The target is a helix-turn-helix DNA binding domain protein.

Target sequence: MLGAGQGPSFANMSDSIGYVYVQVADKVEADIRAGRLPVGSRLPNERDMGSQYGVAHGTARRAVQELRDRGLVVTLPNKGTFVVEPPKA

Starting antibody Fv, numbered sequentially along each chain: VH: EVQLVQSGAEVKKPGSSVKVSCKASGGTFRRYAISWVRQAPGQGLEWMGGIDPKFDATNYAQKFQGRVTITADESTSTAYMELSSLRSEDTAVYYCARPLRPYNYDHLTSWGQGTLVTVSS VL: NFMLTQPHSVSESPGKTVTISCTRSSGSIGDYHVYWYQQRPGSAPTTVIYRDIYRPSGVPDRFSGSIDSSSNSASLTISGLKTEDEADYYCQSYDSSTDGLVFGGGTKLTVL

Here is the predicted structure of the unmutated complex.
Amino acid sequence: MLGAGQGPSFANMSDSIGYVYVQVADKVEADIRAGRLPVGSRLPNERDMGSQYGVAHGTARRAVQELRDRGLVVTLPNKGTFVVEPPKA
Amino acid sequence: EVQLVQSGAEVKKPGSSVKVSCKASGGTFRRYAISWVRQAPGQGLEWMGGIDPKFDATNYAQKFQGRVTITADESTSTAYMELSSLRSEDTAVYYCARPLRPYNYDHLTSWGQGTLVTVSS
Amino acid sequence: NFMLTQPHSVSESPGKTVTISCTRSSGSIGDYHVYWYQQRPGSAPTTVIYRDIYRPSGVPDRFSGSIDSSSNSASLTISGLKTEDEADYYCQSYDSSTDGLVFGGGTKLTVL
């Protein structure tokens, strides 16, 4: 699909490319795949992620949700969010 | 595509327990969380809790803490929800549900058919 | 800990447009994605909108979702309303303080 990867209209491309939380998630994913964030590492809490990436707490929360959706992290209640073995690219 | 098939309807007396099963087929059981959601007659959907079978990690809504136990059996690809000390207000349809993706339980994409549990004297 | 508040019922004529709101009581609606489910009588819920605005395969494009940060709400809009759209609709989000799911109270849509 594609040709430029889009359905015509809204070109859903804006959802994945233009949103700040997606950019944060992409950066974290790159760090995970490069080994800078090893499997088993605990991510910073939402406030500290916001400070680290220069984004609001809500943006950090959405980035974590995106990372869970990509299969890169798991949230264990009362323990935190941890890097898991990334799916093969 | 996964199918979630639940055990049949049950009629229970107040004070007893019920254990509803949810068998997953057509997909990998271990990597997906299973949530339980109930719906009393004429009422809305209410999340009860869930389990991540890979980590044996459970999470229960505060309202049900102490009365609900959620477990999973990988060998049979079956999750269970047990609710104890039943009251008439526990009469509801109980659903199991599952996300599309591993580790992301924020969105419930596959739902069982529901199990009616009736609590009456 | 937050609630998602929906109108109890809405109604509209075939061919018209209806909007169902989902207002978050505390914190920002933008903190986590919002999901919308349709439930017909006697059936399990099915997703009509995921991640605020996206439709699963098979859901007609007359269903759309939106987020309004100023009113702290999400909305489901159904245009070109059909009688088969008559159902209950639920919004749902995630609560990081409990790591649990939060459903709105539900909205009965009647198509007259």

All structures and binding effects described here are computed, not measured.

The first mutant combines VL Y35F and VL S96D, and is predicted to be harmful relative to the starting design. In that design, VL Tyr35 in CDR-L1 only grazes target Gln65, while VL Ser96 in CDR-L3 hydrogen-bonds to target Glu46. An aspartate at position 96 would put a negative charge beside that glutamate, which is a plausible cost. However, the mutant cannot be placed reliably on the target, and the two changes cannot be separated. The starting design remains the incumbent, the best design so far and the base for the next mutant.

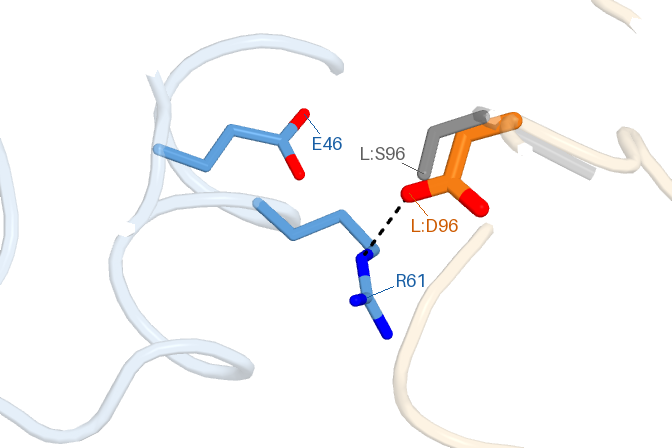
VL S96D is shown with the old side chain in gray, the new one in orange, and target Glu46 and Arg61 in blue. These views use one predicted model apiece and draw its polar contacts as dashes; the text follows the consensus of the predictions, so the two can differ.

VL Y32D, in CDR-L1, is predicted to be helpful. The tyrosine hydrogen-bonds to target Glu46 and lies against target Arg61 and Gln65, whereas the aspartate hydrogen-bonds to Gln65. Nearby, the backbone of VL Asp31 gains a hydrogen bond to target Gln65, and VL Ser96 comes to rest against target Arg61. There are apparent costs too: VL Arg24 approaches the like-charged target Arg61, VH Arg101 loses its salt bridge to target Asp69, and VH Asp106 lets go of target Gln65. A small acidic residue may simply suit this arginine-rich stretch of helix better than a bulky ring. The mutant becomes the incumbent.

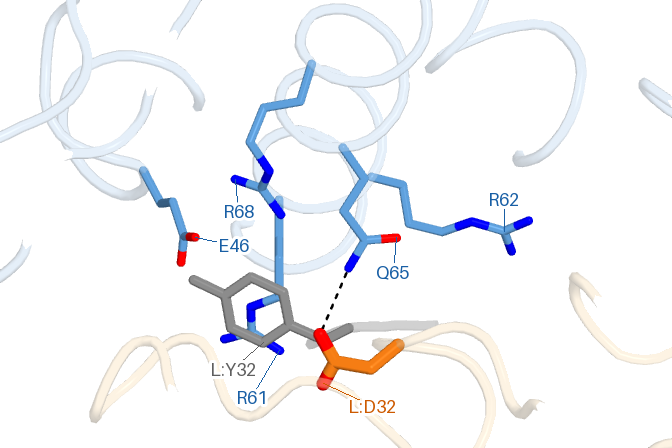
VL Y32D is shown with target Glu46, Arg61, Arg62, Gln65 and Arg68.

Making VH Y103W and VH Y105I together in CDR-H3 is predicted to be very harmful. In the incumbent, VH Tyr103 lies across a nonpolar patch formed by target Gly71, Val74 and Val84, and VH Tyr105 just brushes target Thr75. The mutant has no dependable bound model, so its contacts are unknown, and this pair alone does not reveal which change is responsible. Neither is kept.

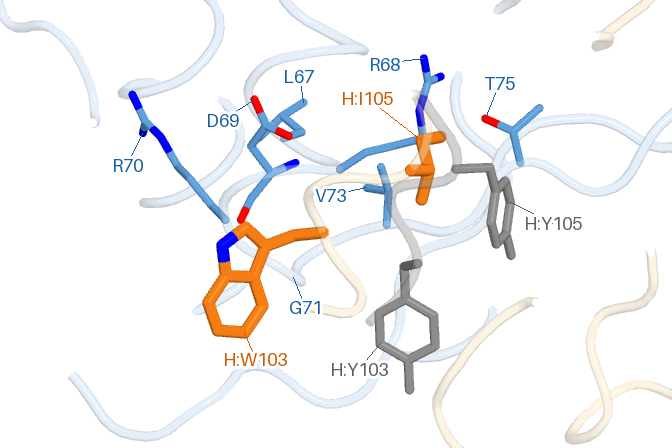
VH Y103W and VH Y105I are overlaid on the incumbent's pose, with target Leu67, Arg68, Asp69, Arg70, Gly71, Val73 and Thr75.

VH Y103F with VL Y50N is also predicted to be very harmful. The first change removes the hydroxyl from the ring that covers target Gly71, Val74 and Val84. The second replaces a framework tyrosine that makes no consistent contact with the target, although it could support the neighbouring loops. No convincing complex emerges to distinguish these possibilities, and the incumbent stays.

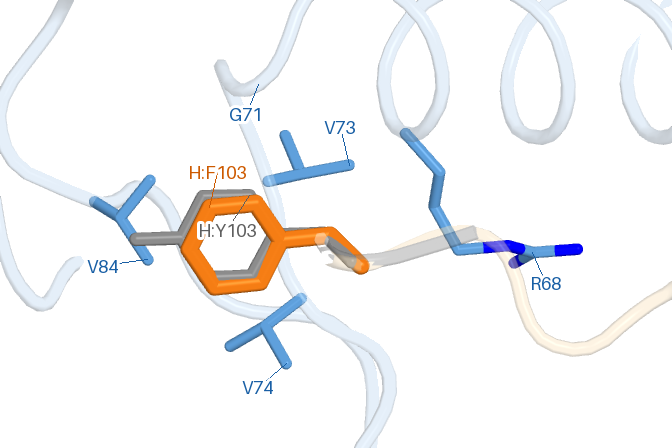
VH Y103F is shown with target Arg68, Gly71, Val73, Val74 and Val84.

On its own, VH Y103F is predicted to be very harmful, so the preceding loss does not require the VL change. Phenylalanine keeps the ring that lies on the target's valines, yet the binding mode becomes uncertain. This suggests that the hydroxyl matters, but the tyrosine shows no hydrogen bond to the target, and the contacts do not explain the size of the effect. VH Tyr103 is retained.

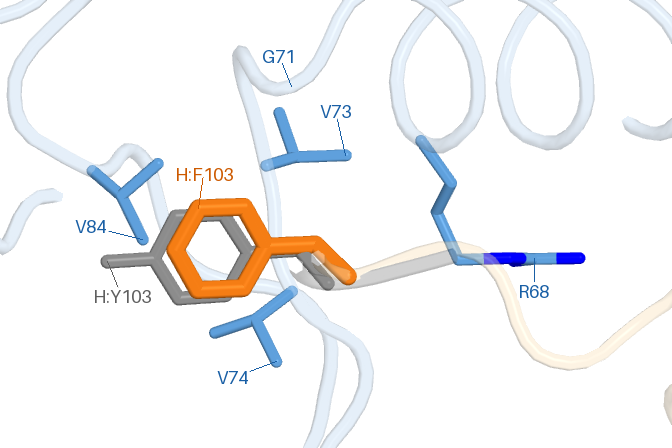
The single change VH Y103F appears beside target Arg68, Gly71, Val73, Val74 and Val84.

VH Y105I alone is predicted to be harmless, leaving the design about level with the incumbent. Where the tyrosine only skims target Thr75, the branched isoleucine fits against both Thr75 and Arg68. The binder also shifts on the target: VH Asn104 no longer leans on target Arg68, and the VL Asp31 backbone loses its hydrogen bond to target Gln65. The gains and losses appear to cancel, and the incumbent is unchanged.

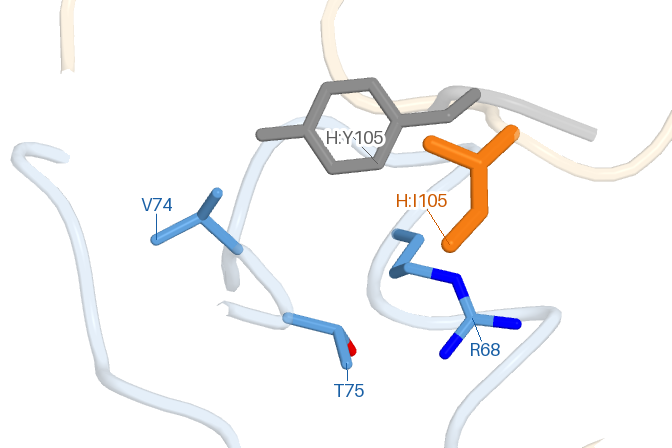
VH Y105I is shown with target Arg68, Val74 and Thr75.

The single change VH Y103W is predicted to be very harmful. The tyrosine's fit over target Gly71, Val74 and Val84 gives way to a complex that cannot be modelled with confidence. The larger indole may be hard to accommodate in this design, and like phenylalanine it lacks the phenolic hydroxyl. This change is enough to account for the earlier result of pairing it with VH Y105I, and it is dropped.

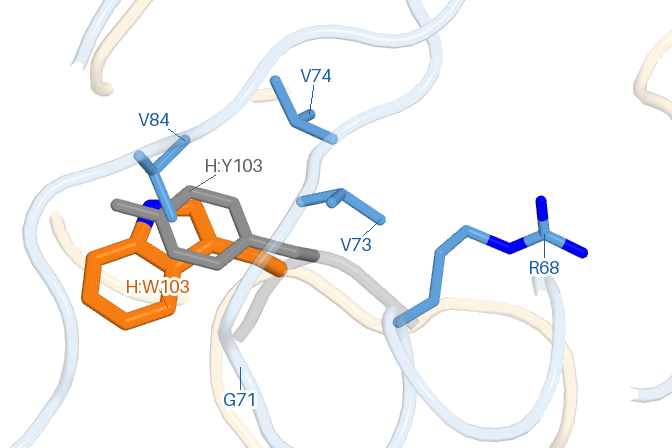
VH Y103W is shown with target Arg68, Gly71, Val73, Val74 and Val84.

For VL I53Y combined with VL Y94Q, the predicted effect is very harmful. VL Ile53 in CDR-L2 has no lasting contact with the target, while VL Tyr94 in CDR-L3 rests against target Arg68. An aromatic ring offers arginine a broad surface that glutamine cannot match, which makes position 94 the likelier cause. That remains an inference, since the changes come together and the mutant has no trustworthy bound structure. The incumbent stands.

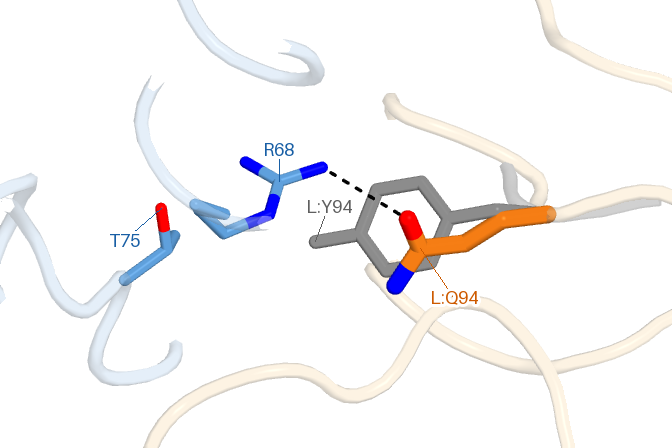
VL Y94Q is shown with target Arg68 and Thr75.

VH Y105F is predicted to be harmful. Phenylalanine, like the tyrosine, makes only glancing contact with target Thr75. Elsewhere, VH Arg101 regains its salt bridge to target Asp69, and VL His33 gains contact with target Tyr21 and a backbone hydrogen bond to target Gln65, while VL Asp31 loses its own backbone bond to that glutamine. These contacts give no clear reason for the decline. The change is not carried forward.

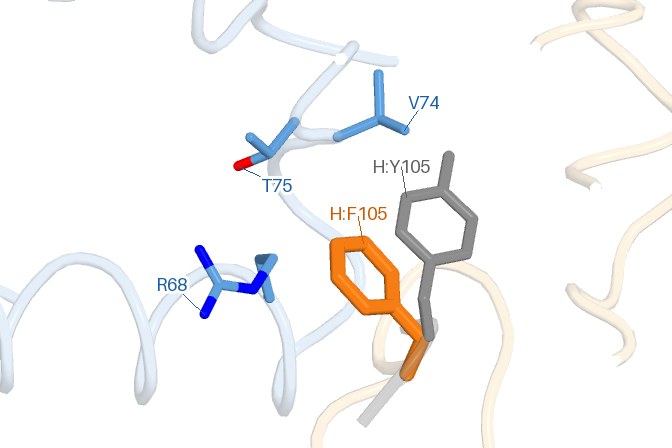
VH Y105F is shown with target Arg68, Val74 and Thr75.

VH D106T, in CDR-H3, is predicted to be very harmful. The aspartate forms a salt bridge with target Arg68, which a neutral threonine cannot do. Loss of that charge pair is the simplest explanation, although the mutant's placement is too uncertain to confirm it. The incumbent keeps VH Asp106.

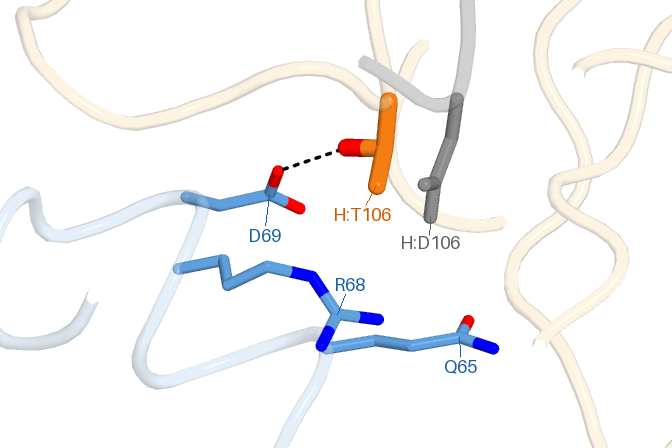
VH D106T is shown with target Gln65, Arg68 and Asp69.

Together, VH D52I and VH Y105I are predicted to be very helpful. VH Asp52 in CDR-H2 makes marginal contact with target Val74, and its replacement lightly touches both Val74 and Thr75. VH Ile105 again fits against target Arg68 and Thr75, with the same losses as before at VH Asn104 and VL Asp31. This time VL His33 also settles against target Gln65 and bonds to it through its backbone.

Because VH Y105I alone is neutral on the same incumbent, the gain depends on VH D52I, either by itself or in cooperation with VH Ile105. Its contacts are slight, so the benefit may come from removing a charge beside a nonpolar strand, where a carboxylate would give up water without finding a partner. This mutant becomes the incumbent, carrying both changes along with VL Y32D.

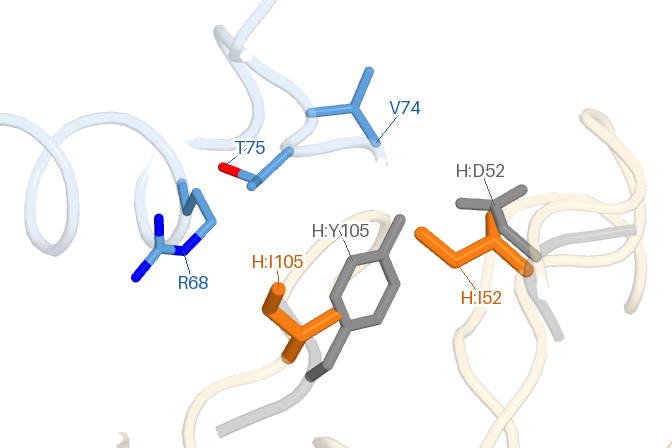
VH D52I and VH Y105I are shown with target Arg68, Val74 and Thr75.

The pair VH F55Y and VH N104I is predicted to be harmful. At position 55 in CDR-H2, either ring lies against target Val74 and Leu76. At position 104 in CDR-H3, the asparagine's hydrogen bond to target Asp69 is replaced by simple contact with an isoleucine, and VH Arg101 stops packing against the same aspartate. Trading a hydrogen-bond donor for a hydrocarbon next to a carboxylate is the more obvious cost, though the new hydroxyl at position 55 may contribute. Both changes are set aside.

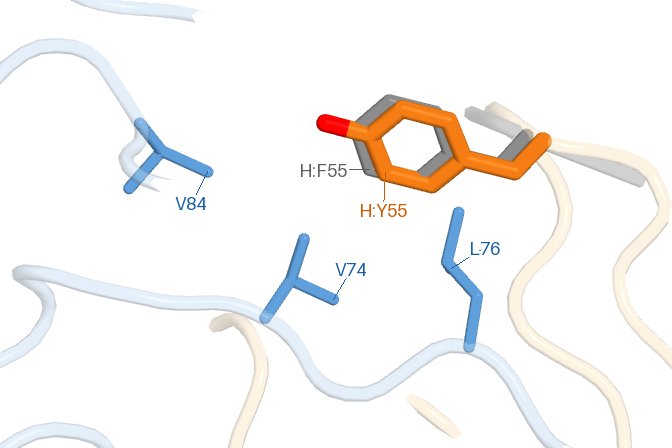
VH F55Y is shown with target Val74, Leu76 and Val84.

VH R101N, in CDR-H3, is predicted to be harmless, with no clear gain. The arginine lies along target Asp69, forms a salt bridge with it and hydrogen-bonds to its backbone. Asparagine keeps the backbone bond and hydrogen-bonds to the side chain as well, which apparently makes up for the lost charge pair. The incumbent stays as it is.

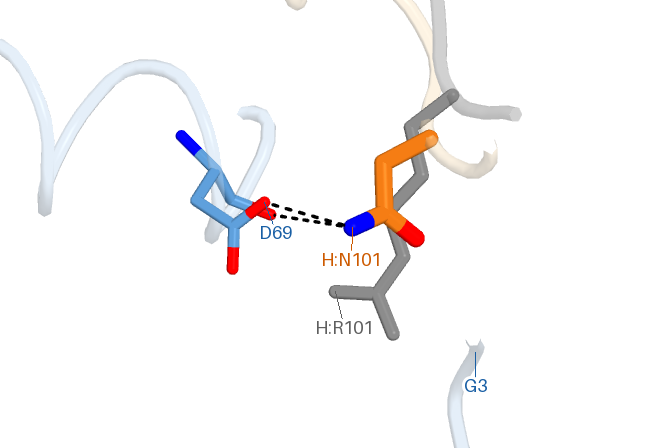
VH R101N is shown with target Gly3 and Asp69.

Combining VH R101K with VL H33Y is predicted to be harmless, about even with the incumbent. The lysine scarcely reaches target Asp69 and gives up the arginine's bonds. In CDR-L1, the tyrosine preserves the histidine's contacts with target Tyr21, Arg62 and Gln65, including the backbone bond to Gln65, but exchanges a hydrogen bond to Arg62 for one to Tyr21. Each change may be neutral, or one may offset the other. Neither is adopted.

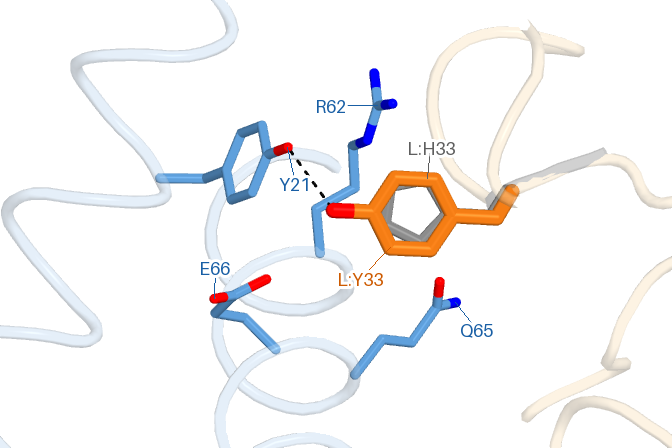
VL H33Y is shown with target Tyr21, Arg62, Gln65 and Glu66.

VH Y103W together with VH D106G is predicted to be harmful. Here the tryptophan does find a place, covering target Val74 and Val84 as the tyrosine does and also reaching Gly71, so the indole is not strictly excluded from this patch. The glycine loses the salt bridge to target Arg68. In addition, VH Ile105 comes away from target Arg68 and Thr75, and VH Arg101 no longer lies against target Asp69. The missing charge and a reshaped or more flexible CDR-H3 could both contribute, and the incumbent is retained.

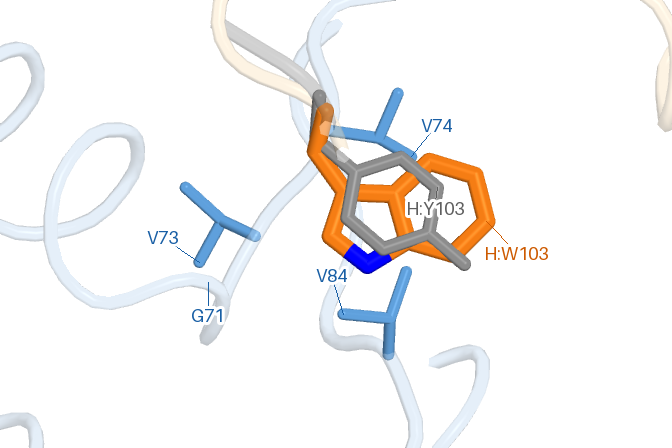
VH Y103W is shown with target Gly71, Val73, Val74 and Val84.

The best design overall carries VL Y32D, VH D52I and VH Y105I. It is predicted to be far better than the starting design, and its interface is modelled with moderate confidence.

Final sequence: VH: EVQLVQSGAEVKKPGSSVKVSCKASGGTFRRYAISWVRQAPGQGLEWMGGIIPKFDATNYAQKFQGRVTITADESTSTAYMELSSLRSEDTAVYYCARPLRPYNIDHLTSWGQGTLVTVSS VL: NFMLTQPHSVSESPGKTVTISCTRSSGSIGDDHVYWYQQRPGSAPTTVIYRDIYRPSGVPDRFSGSIDSSSNSASLTISGLKTEDEADYYCQSYDSSTDGLVFGGGTKLTVL

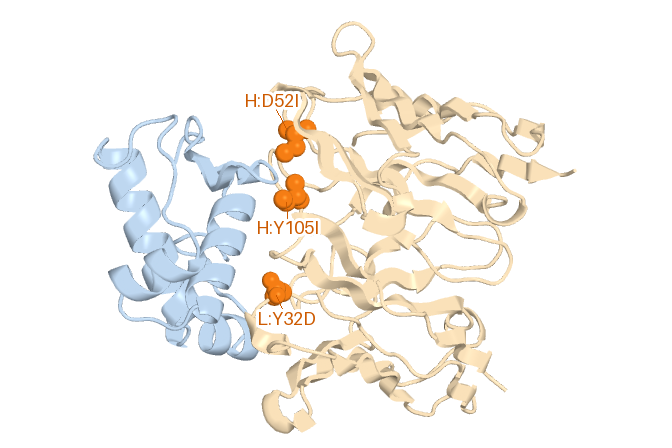
The whole final complex is shown with the target in pale blue, the binder in pale orange, and the side chains that differ from the start as orange spheres.

Along the target helix bearing Arg61, Arg62 and Gln65, the predictions favor acidic and hydrogen-bonding side chains. In the final model, VL Asp31 and Asp32 pair with target Arg61, VL Asp52 with target Arg62, and VL Arg51 with target Glu66 and Asp69, while VL His33 and Ser96 add hydrogen bonds. Target Arg68 appears to want both a countercharge, from VH Asp106, and a surface to lie against, from VL Tyr94 and VH Ile105. Target Asp69 is met by hydrogen-bond donors at VH 104 and VH 101, where asparagine serves about as well as arginine.

Over the nonpolar patch around target Val74, Leu76 and Val84, the predictions favor tyrosine specifically at VH 103 and the isoleucine pair at VH 52 and 105, with VH Phe55 supplying a further ring. They argue against phenylalanine or tryptophan at VH 103, phenylalanine at VH 105, and removing the acid at VH 106. Less certainly, because the evidence comes from paired changes, they also argue against an acid at VH 52 or VL 96, a nonpolar residue at VH 104, and losing the ring at VL 94.